A phenylalanine on a strand near the end of the chain marks this site on the tail completion protein gp17 from Propionivibrio sp. Acidic residues and a loop rich in hydrophobic side chains lie nearby.

Target: MSAESDVYAALSGFSGLTAIVGTAIYPDVLPEKTPYPAVVFARVRTEPVISISNVYFGADVGLQVSCWGESRTEVDAAAVQADAALKASGILPTGRQSGYDPDAGLYAAVIDTEIFEQP

Starting minibinder, 77 residues: DPDVVEMSDEELEEMYERFKGMRSDEQMENMMNMFSDGYQLFKNADDMDLSEEDREELRYNLSKLASRMEEYLERKA

Predicted structure:
Amino acid sequence: MSAESDVYAALSGFSGLTAIVGTAIYPDVLPEKTPYPAVVFARVRTEPVISISNVYFGADVGLQVSCWGESRTEVDAAAVQADAALKASGILPTGRQSGYDPDAGLYAAVIDTEIFEQP
Amino acid sequence: DPDVVEMSDEELEEMYERFKGMRSDEQMENMMNMFSDGYQLFKNADDMDLSEEDREELRYNLSKLASRMEEYLERKA
């Protein structure tokens, strides 16, 4: 299973999160008519864990899980649930940051994750 | 990475024995499988004709992975 499918399963299977975002959990980019609040997950890093010459044992994958919405409170609530969902599935949150996109008028909460992916 | 503290042969063996059989969730299983495969290659480096450079690269990567496994276990505790 890919890191993306593991994250999607973790997020979409967690009732605390789906109570806030419903089915609005998307890979890579938000759709044009996104129902907010919504979650995006995207791979931002893949590094070999153990490699020598032509030997490769796995990868250390960085995925970002981003919660977007029109309310800071609602986005933060979604991020709390997304964090809990990831932890319940054994996915390691490694960082968190907040943002606001003034062009879109959207608040963001970004959770960085680390996933160990076998070939 | 300057934050990685490289482990001695004895420390790597201790980590292997400590982590062996830890299957508490999918992420721990993945990390342990990676560590086990790498450690067996490291332990048998002479028999596998690995260069000293390759062996030291393995030490670095195993040390990094062991540190991440310890961090993961601490967060769960």

All structures and binding outcomes here are computed, and none has been tested by experiment. Initially, binder helix 2 meets target F116, Q118 and F57, while helix 3 runs from target I52 past D60 and E114 to L92. Each replacement is made in the binder, on the current lead.

## Trial 1

Is D37W/N61I favourable for binding? No, it is predicted to be unfavourable. Binder D37 originally rests on target F57, and binder N61 on target I50. The variant cannot be placed reliably, so no new contacts explain the loss, and neither replacement can be singled out. The starting design stays.

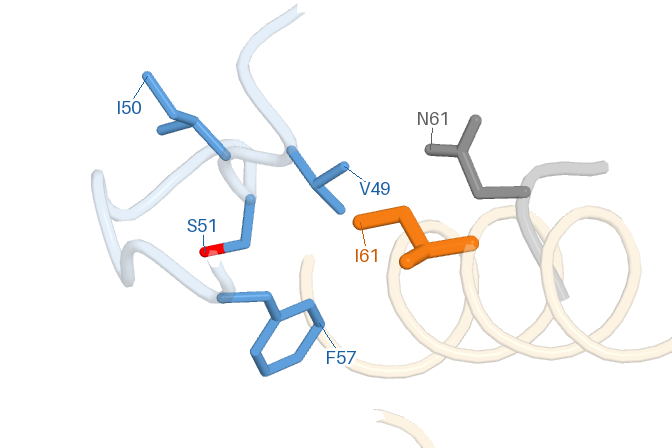
N61I near target V49, I50 and S51, with the old side chain gray, the new one orange and target residues blue. The close-ups each come from a single predicted structure, whose polar contacts are dashed; the text counts only contacts that most of the models share.

## Trial 2

Would K64Y be a step backward? No, the prediction is more like standing still. Tyrosine gives up a salt bridge to target E47 but touches V49 and hydrogen-bonds to D60, while binder R68 loses its bridge to that aspartate. Gains and losses plausibly cancel, and K64 stays.

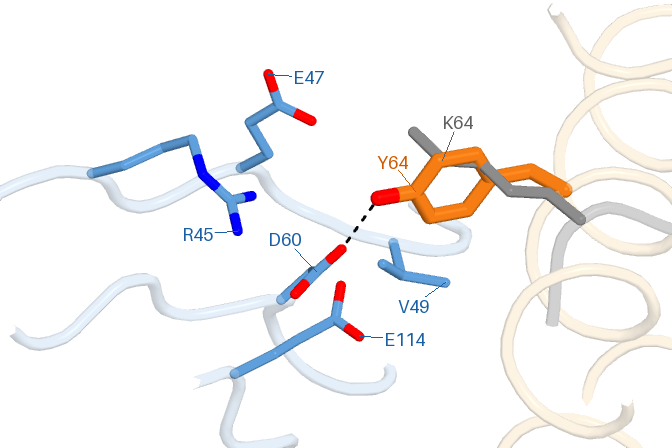
K64Y among target E47, V49 and D60.

## Trial 3

Is D54E/R68K/E74A a gain or a loss? Seemingly a gain in predicted binding, and it becomes the current lead. Binder residue 54 trades contact with target I52 for a hydrogen bond to S53, perhaps through glutamate's longer reach. Binder K68 preserves arginine's salt bridges to target D60 and E114 and its contact with F116. Binder residue 74 has no lasting contact either way. The credit belongs to the set.

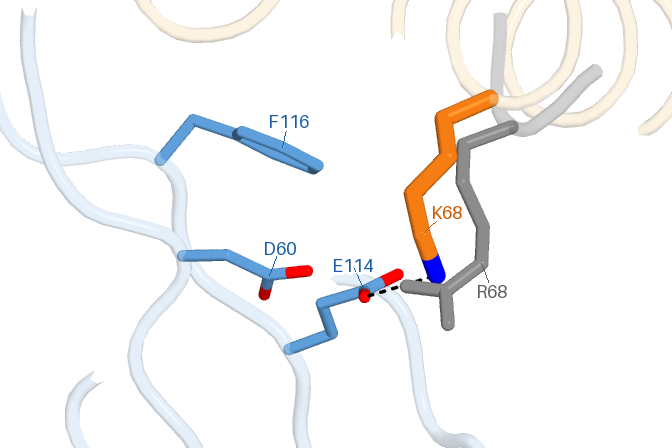
R68K beside target D60, E114 and F116.

## Trial 4

Which binds more strongly, E54K/K64L or the current lead? The current lead is predicted to, and it stays. Its E54 hydrogen-bonds to target S53, and its K64 only grazes target E47. The variant reverses one charge, removes another and finds no dependable placement, leaving the cause unresolved.

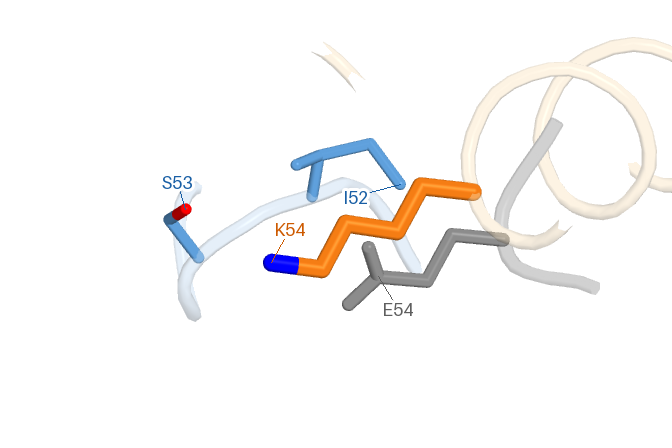
E54K near target I52 and S53.

## Trial 5

Does K76L leave the target bound more firmly? No, less firmly, as modelled, so it is dropped. Lysine has no persistent contact, whereas leucine rests on target L92, and binder Q27 gains a hydrogen bond to the backbone of target E114. These added contacts do not explain the decline.

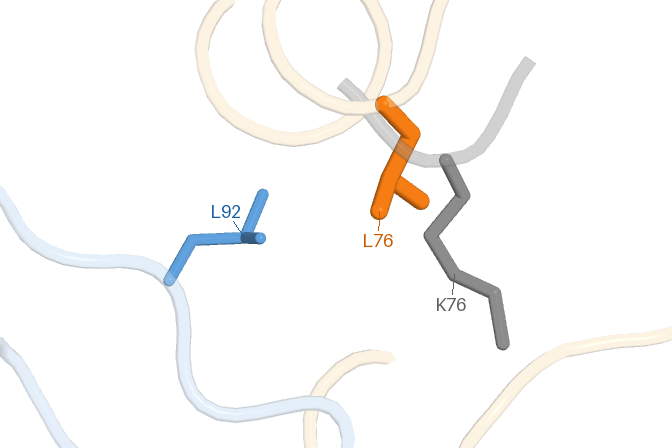
K76L beside target L92.

## Trial 6

Is E26K/D37N a favourable change? Yes, it is predicted to favour binding, and both replacements are carried forward. Binder E26 sits near the like charge of target D6, and lysine turns that pairing into a salt bridge. Binder N37 keeps the contact with target F57 without placing a charge against its ring. Binder Q27 and N30 also gain hydrogen bonds, to the target's E114 backbone and Q118 respectively. Either replacement, or both, could be responsible.

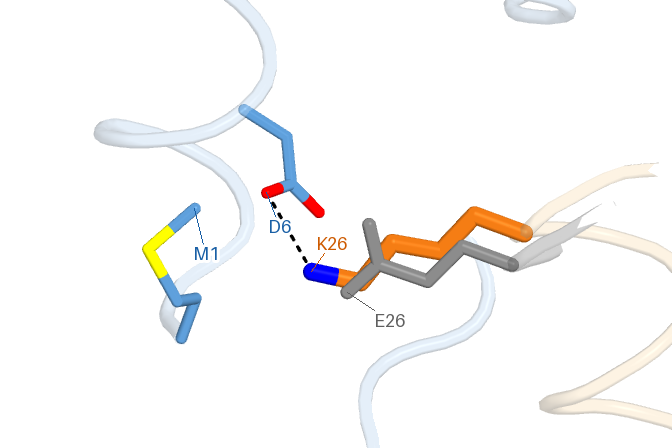
E26K near target M1 and D6.

## Trial 7

Would E57Q set this binder back? No, it is a large predicted step forward and joins the current lead. On helix 3, glutamate lies against target I52, whereas glutamine hydrogen-bonds to S51. Binder N61 gains contact with target V49 and a hydrogen bond to the S51 backbone, although binder L50 and L65 leave target I52 and V49. A neutral amide, able to donate as well as accept hydrogen bonds, probably suits this largely hydrophobic loop better than a carboxylate.

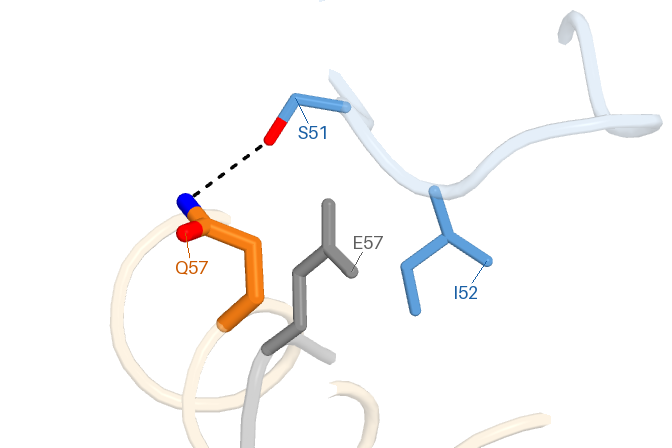
E57Q beside target S51 and I52.

## Trial 8

Does G38M bring a gain or a loss? Seemingly a large loss in predicted binding, so glycine stays. Binder G38, on helix 2, only brushes target I50 and F57, while methionine presses against V49 and F57. However, binder M34 loses target E117 and Q118, and binder Q57 loses its bond to target S51. The added bulk may wedge the surfaces out of alignment.

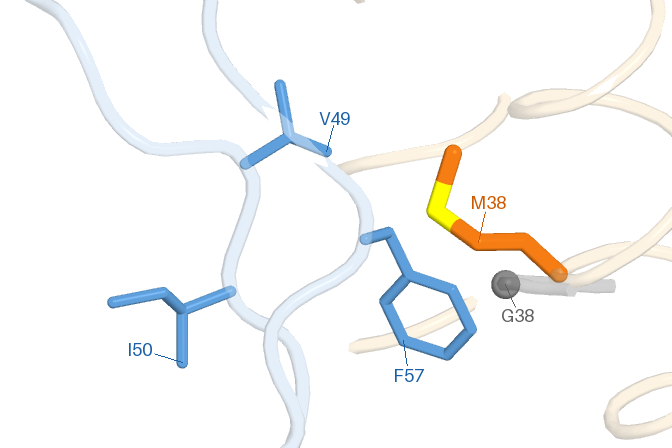
G38M among target V49, I50 and F57.

## Trial 9

How does S24I/K64Y rank against the current lead? The current lead is predicted to bind far more strongly and is kept. Binder loop residue 24 makes no steady contact in either form, and Y64 again exchanges target E47 for V49 and D60. Despite gains around target I52 and S53, helix 2 loses contacts with target F116, E117 and Q118. K64Y alone is neutral in the starting design, so the cost may come from S24I, the changed background or both.

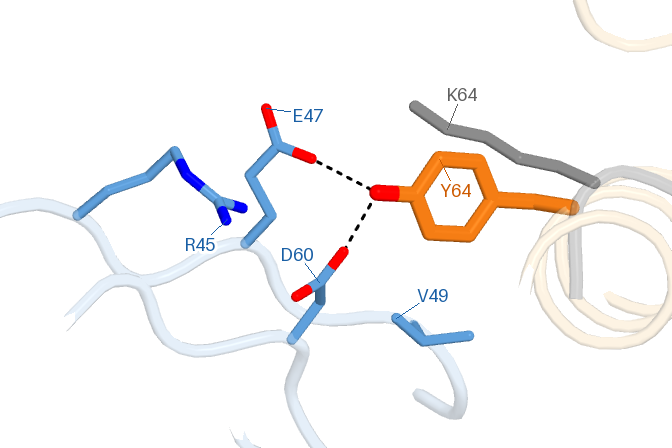
K64Y near target R45, E47, V49 and D60.

## Trial 10

Does M34H/N61W hold the target more firmly? No, far less firmly in the prediction, and it is discarded. Binder M34 nestles among target V49, G58 and F116 through Q118, while binder N61 hydrogen-bonds to target S51. The variant has no trustworthy bound arrangement. Rigid rings may fit these positions poorly, but their separate effects are unknown.

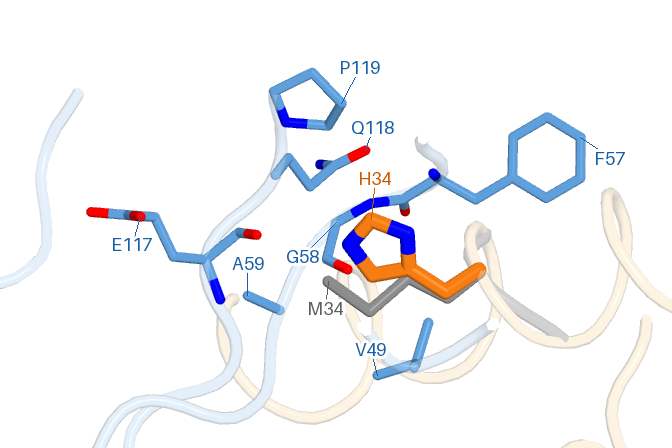
M34H, laid onto the earlier design's pose, among target V49, G58, E117 and Q118.

## Trial 11

Is E54K favourable on its own? No, it is predicted to be strongly unfavourable, and E54 remains. Glutamate now rests against target I52, whereas lysine scarcely reaches S53. Binder Q57 loses its bond to target S51, and binder L41 and L58 lose target V55 and I50. A positive side chain here may unsettle the fit to the loop, though no direct charge repulsion is evident.

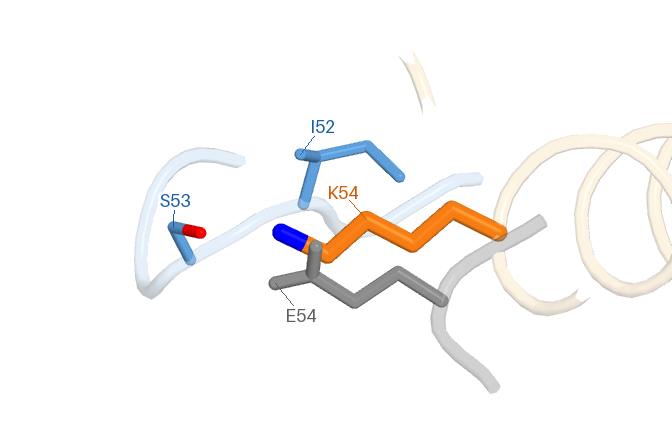
E54K beside target I52 and S53.

## Trial 12

Would N30S/N37I be a step backward? Yes, predicted binding worsens greatly, and neither is kept. Binder S30 still touches target F116 and Q118 but lacks asparagine's hydrogen bonds to them, probably because it is shorter. Binder I37 retains contact with target F57, while binder Q57 loses target S51. The missing bonds offer an explanation, although N37I may contribute.

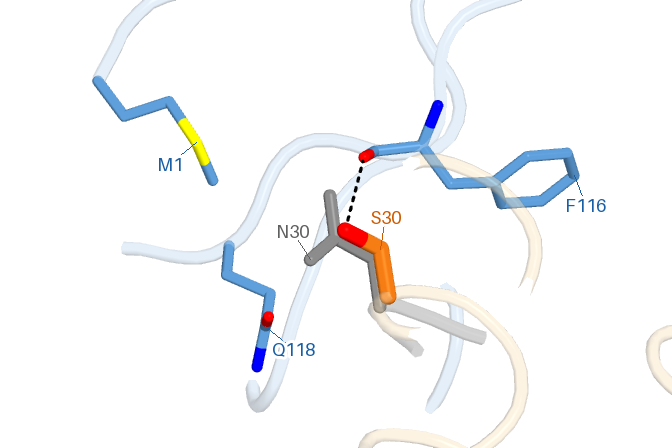
N30S beside target F116 and Q118.

## Trial 13

Is Q27V/N61T/Y72R a gain or a loss? Seemingly a heavy loss in computed binding, so the current lead stands. Binder Q27 and N61 hydrogen-bond to the target backbone at F116 and S51, and binder Y72 leans on target L92. Shorter, branched side chains might miss those bonds, and arginine may suit the leucine less well. Without a reliable placement of the variant, these remain guesses.

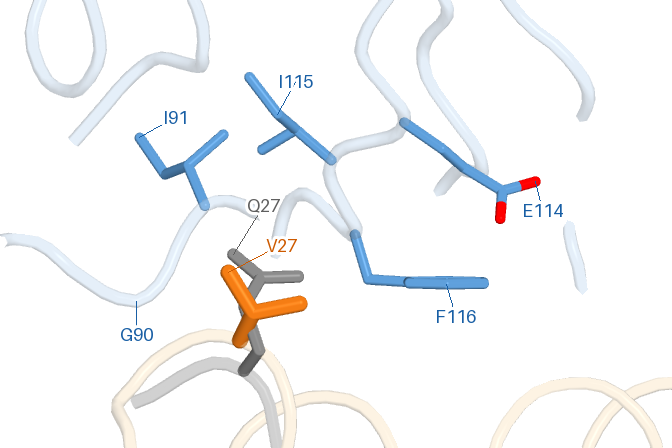
Q27V near target G90, I115 and F116.

## Trial 14

Which is the stronger binder, L41M/K64Y/K76L or the current lead? The current lead, by a wide predicted margin, so it stays. Binder M41 adds target I52 to leucine's contacts with V55 and F57. Binder Y64 swaps target E47 for V49 and D60, and binder L76 finds no steady partner. Despite gains elsewhere, binder Q57 and N61 lose hydrogen bonds to target S51, which may matter more.

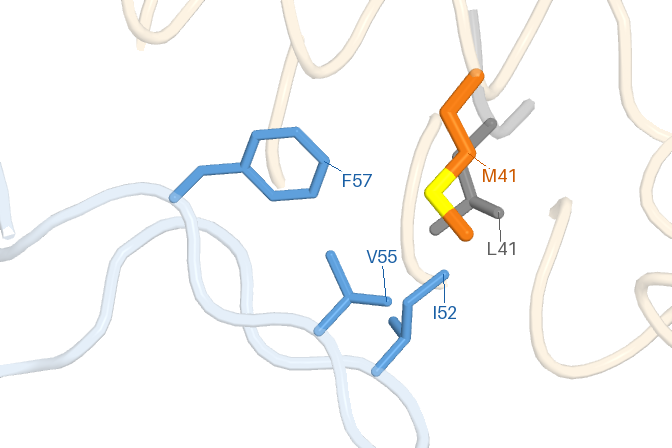
L41M among target I52, V55 and F57.

## Trial 15

Is the target held more firmly with R23K/G38M/K64Y? No, much less firmly, as modelled, and the set is dropped. Binder residue 23 has no regular contact before or after, and Y64 trades the bridge to target E47 for a hydrogen bond to D60. Binder M38 meets target V49 and F57, while binder M34 again loses target E117 and Q118. The resemblance to G38M alone suggests the same crowding.

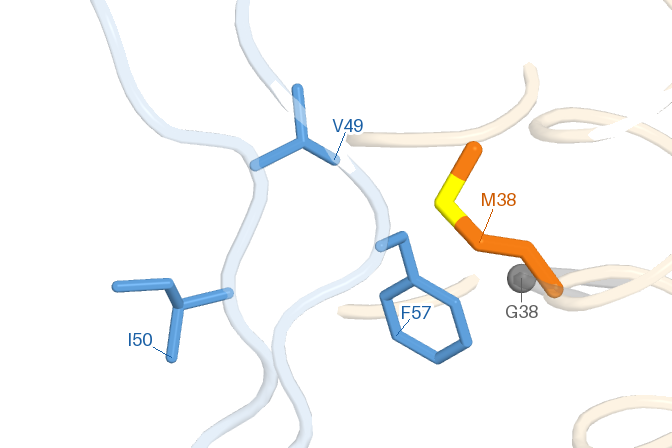
G38M near target V49, I50 and F57.

## Trial 16

Is G38M/L41M favourable for binding? No, it is predicted to be highly unfavourable and is set aside. Binder M41 touches target V55 and F57 as leucine does, and binder M38 lies against target V49 and F57. Binder M34 and Q57 lose the same contacts as with G38M alone, making that replacement the likely cause.

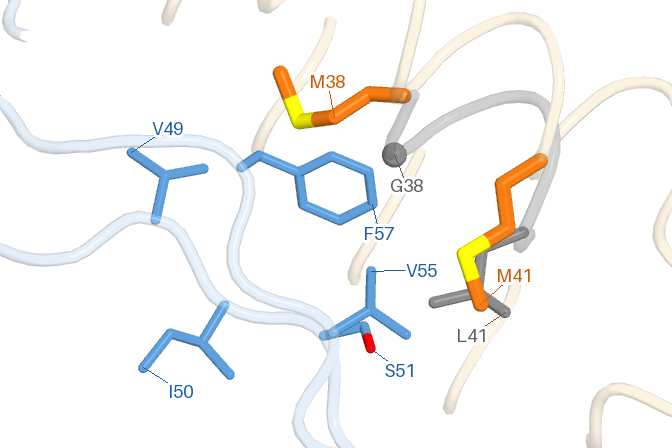
G38M/L41M among target V49, S51, V55 and F57.

## What the target wants

The best design carries E26K/D37N/D54E/E57Q/R68K/E74A. Its interface is confidently modelled, and it is predicted to bind far better than the start.

Final sequence: DPDVVEMSDEELEEMYERFKGMRSDKQMENMMNMFSNGYQLFKNADDMDLSEEEREQLRYNLSKLASKMEEYLARKA

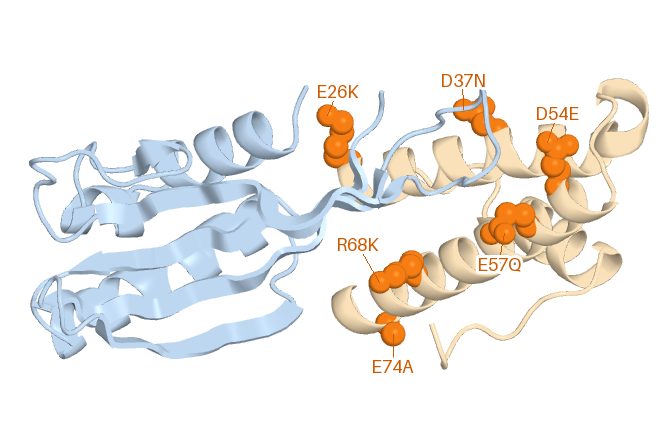
The final complex, with the target pale blue, the binder pale orange and side chains that differ from the start as orange spheres.

The predictions favour neutral amides around a hydrophobic centre. Binder Q27, N30 and N33 hydrogen-bond to the target's F116 backbone or Q118, while binder Q57 and N61 engage target S51. Only E57Q shows a benefit in isolation. Binder M31, M34 and L65 cover target F116, binder L41 and L58 meet the hydrophobic loop, and binder Y72 and R75 rest on target L92.

The favoured design sets positive binder side chains at 64 and 68 against target E47, D60 and E114, with glutamate at binder position 54 and asparagine at 37. Binder K26 removes a like-charge pairing, although its salt bridge is not among the final contacts.

The predictions argue against methionine at binder position 38, lysine at 54, leucine at 76, and combinations that remove the hydrogen-bonding amides. In these trials, extra hydrophobic contact does not make up for losing hydrogen bonds to target S51.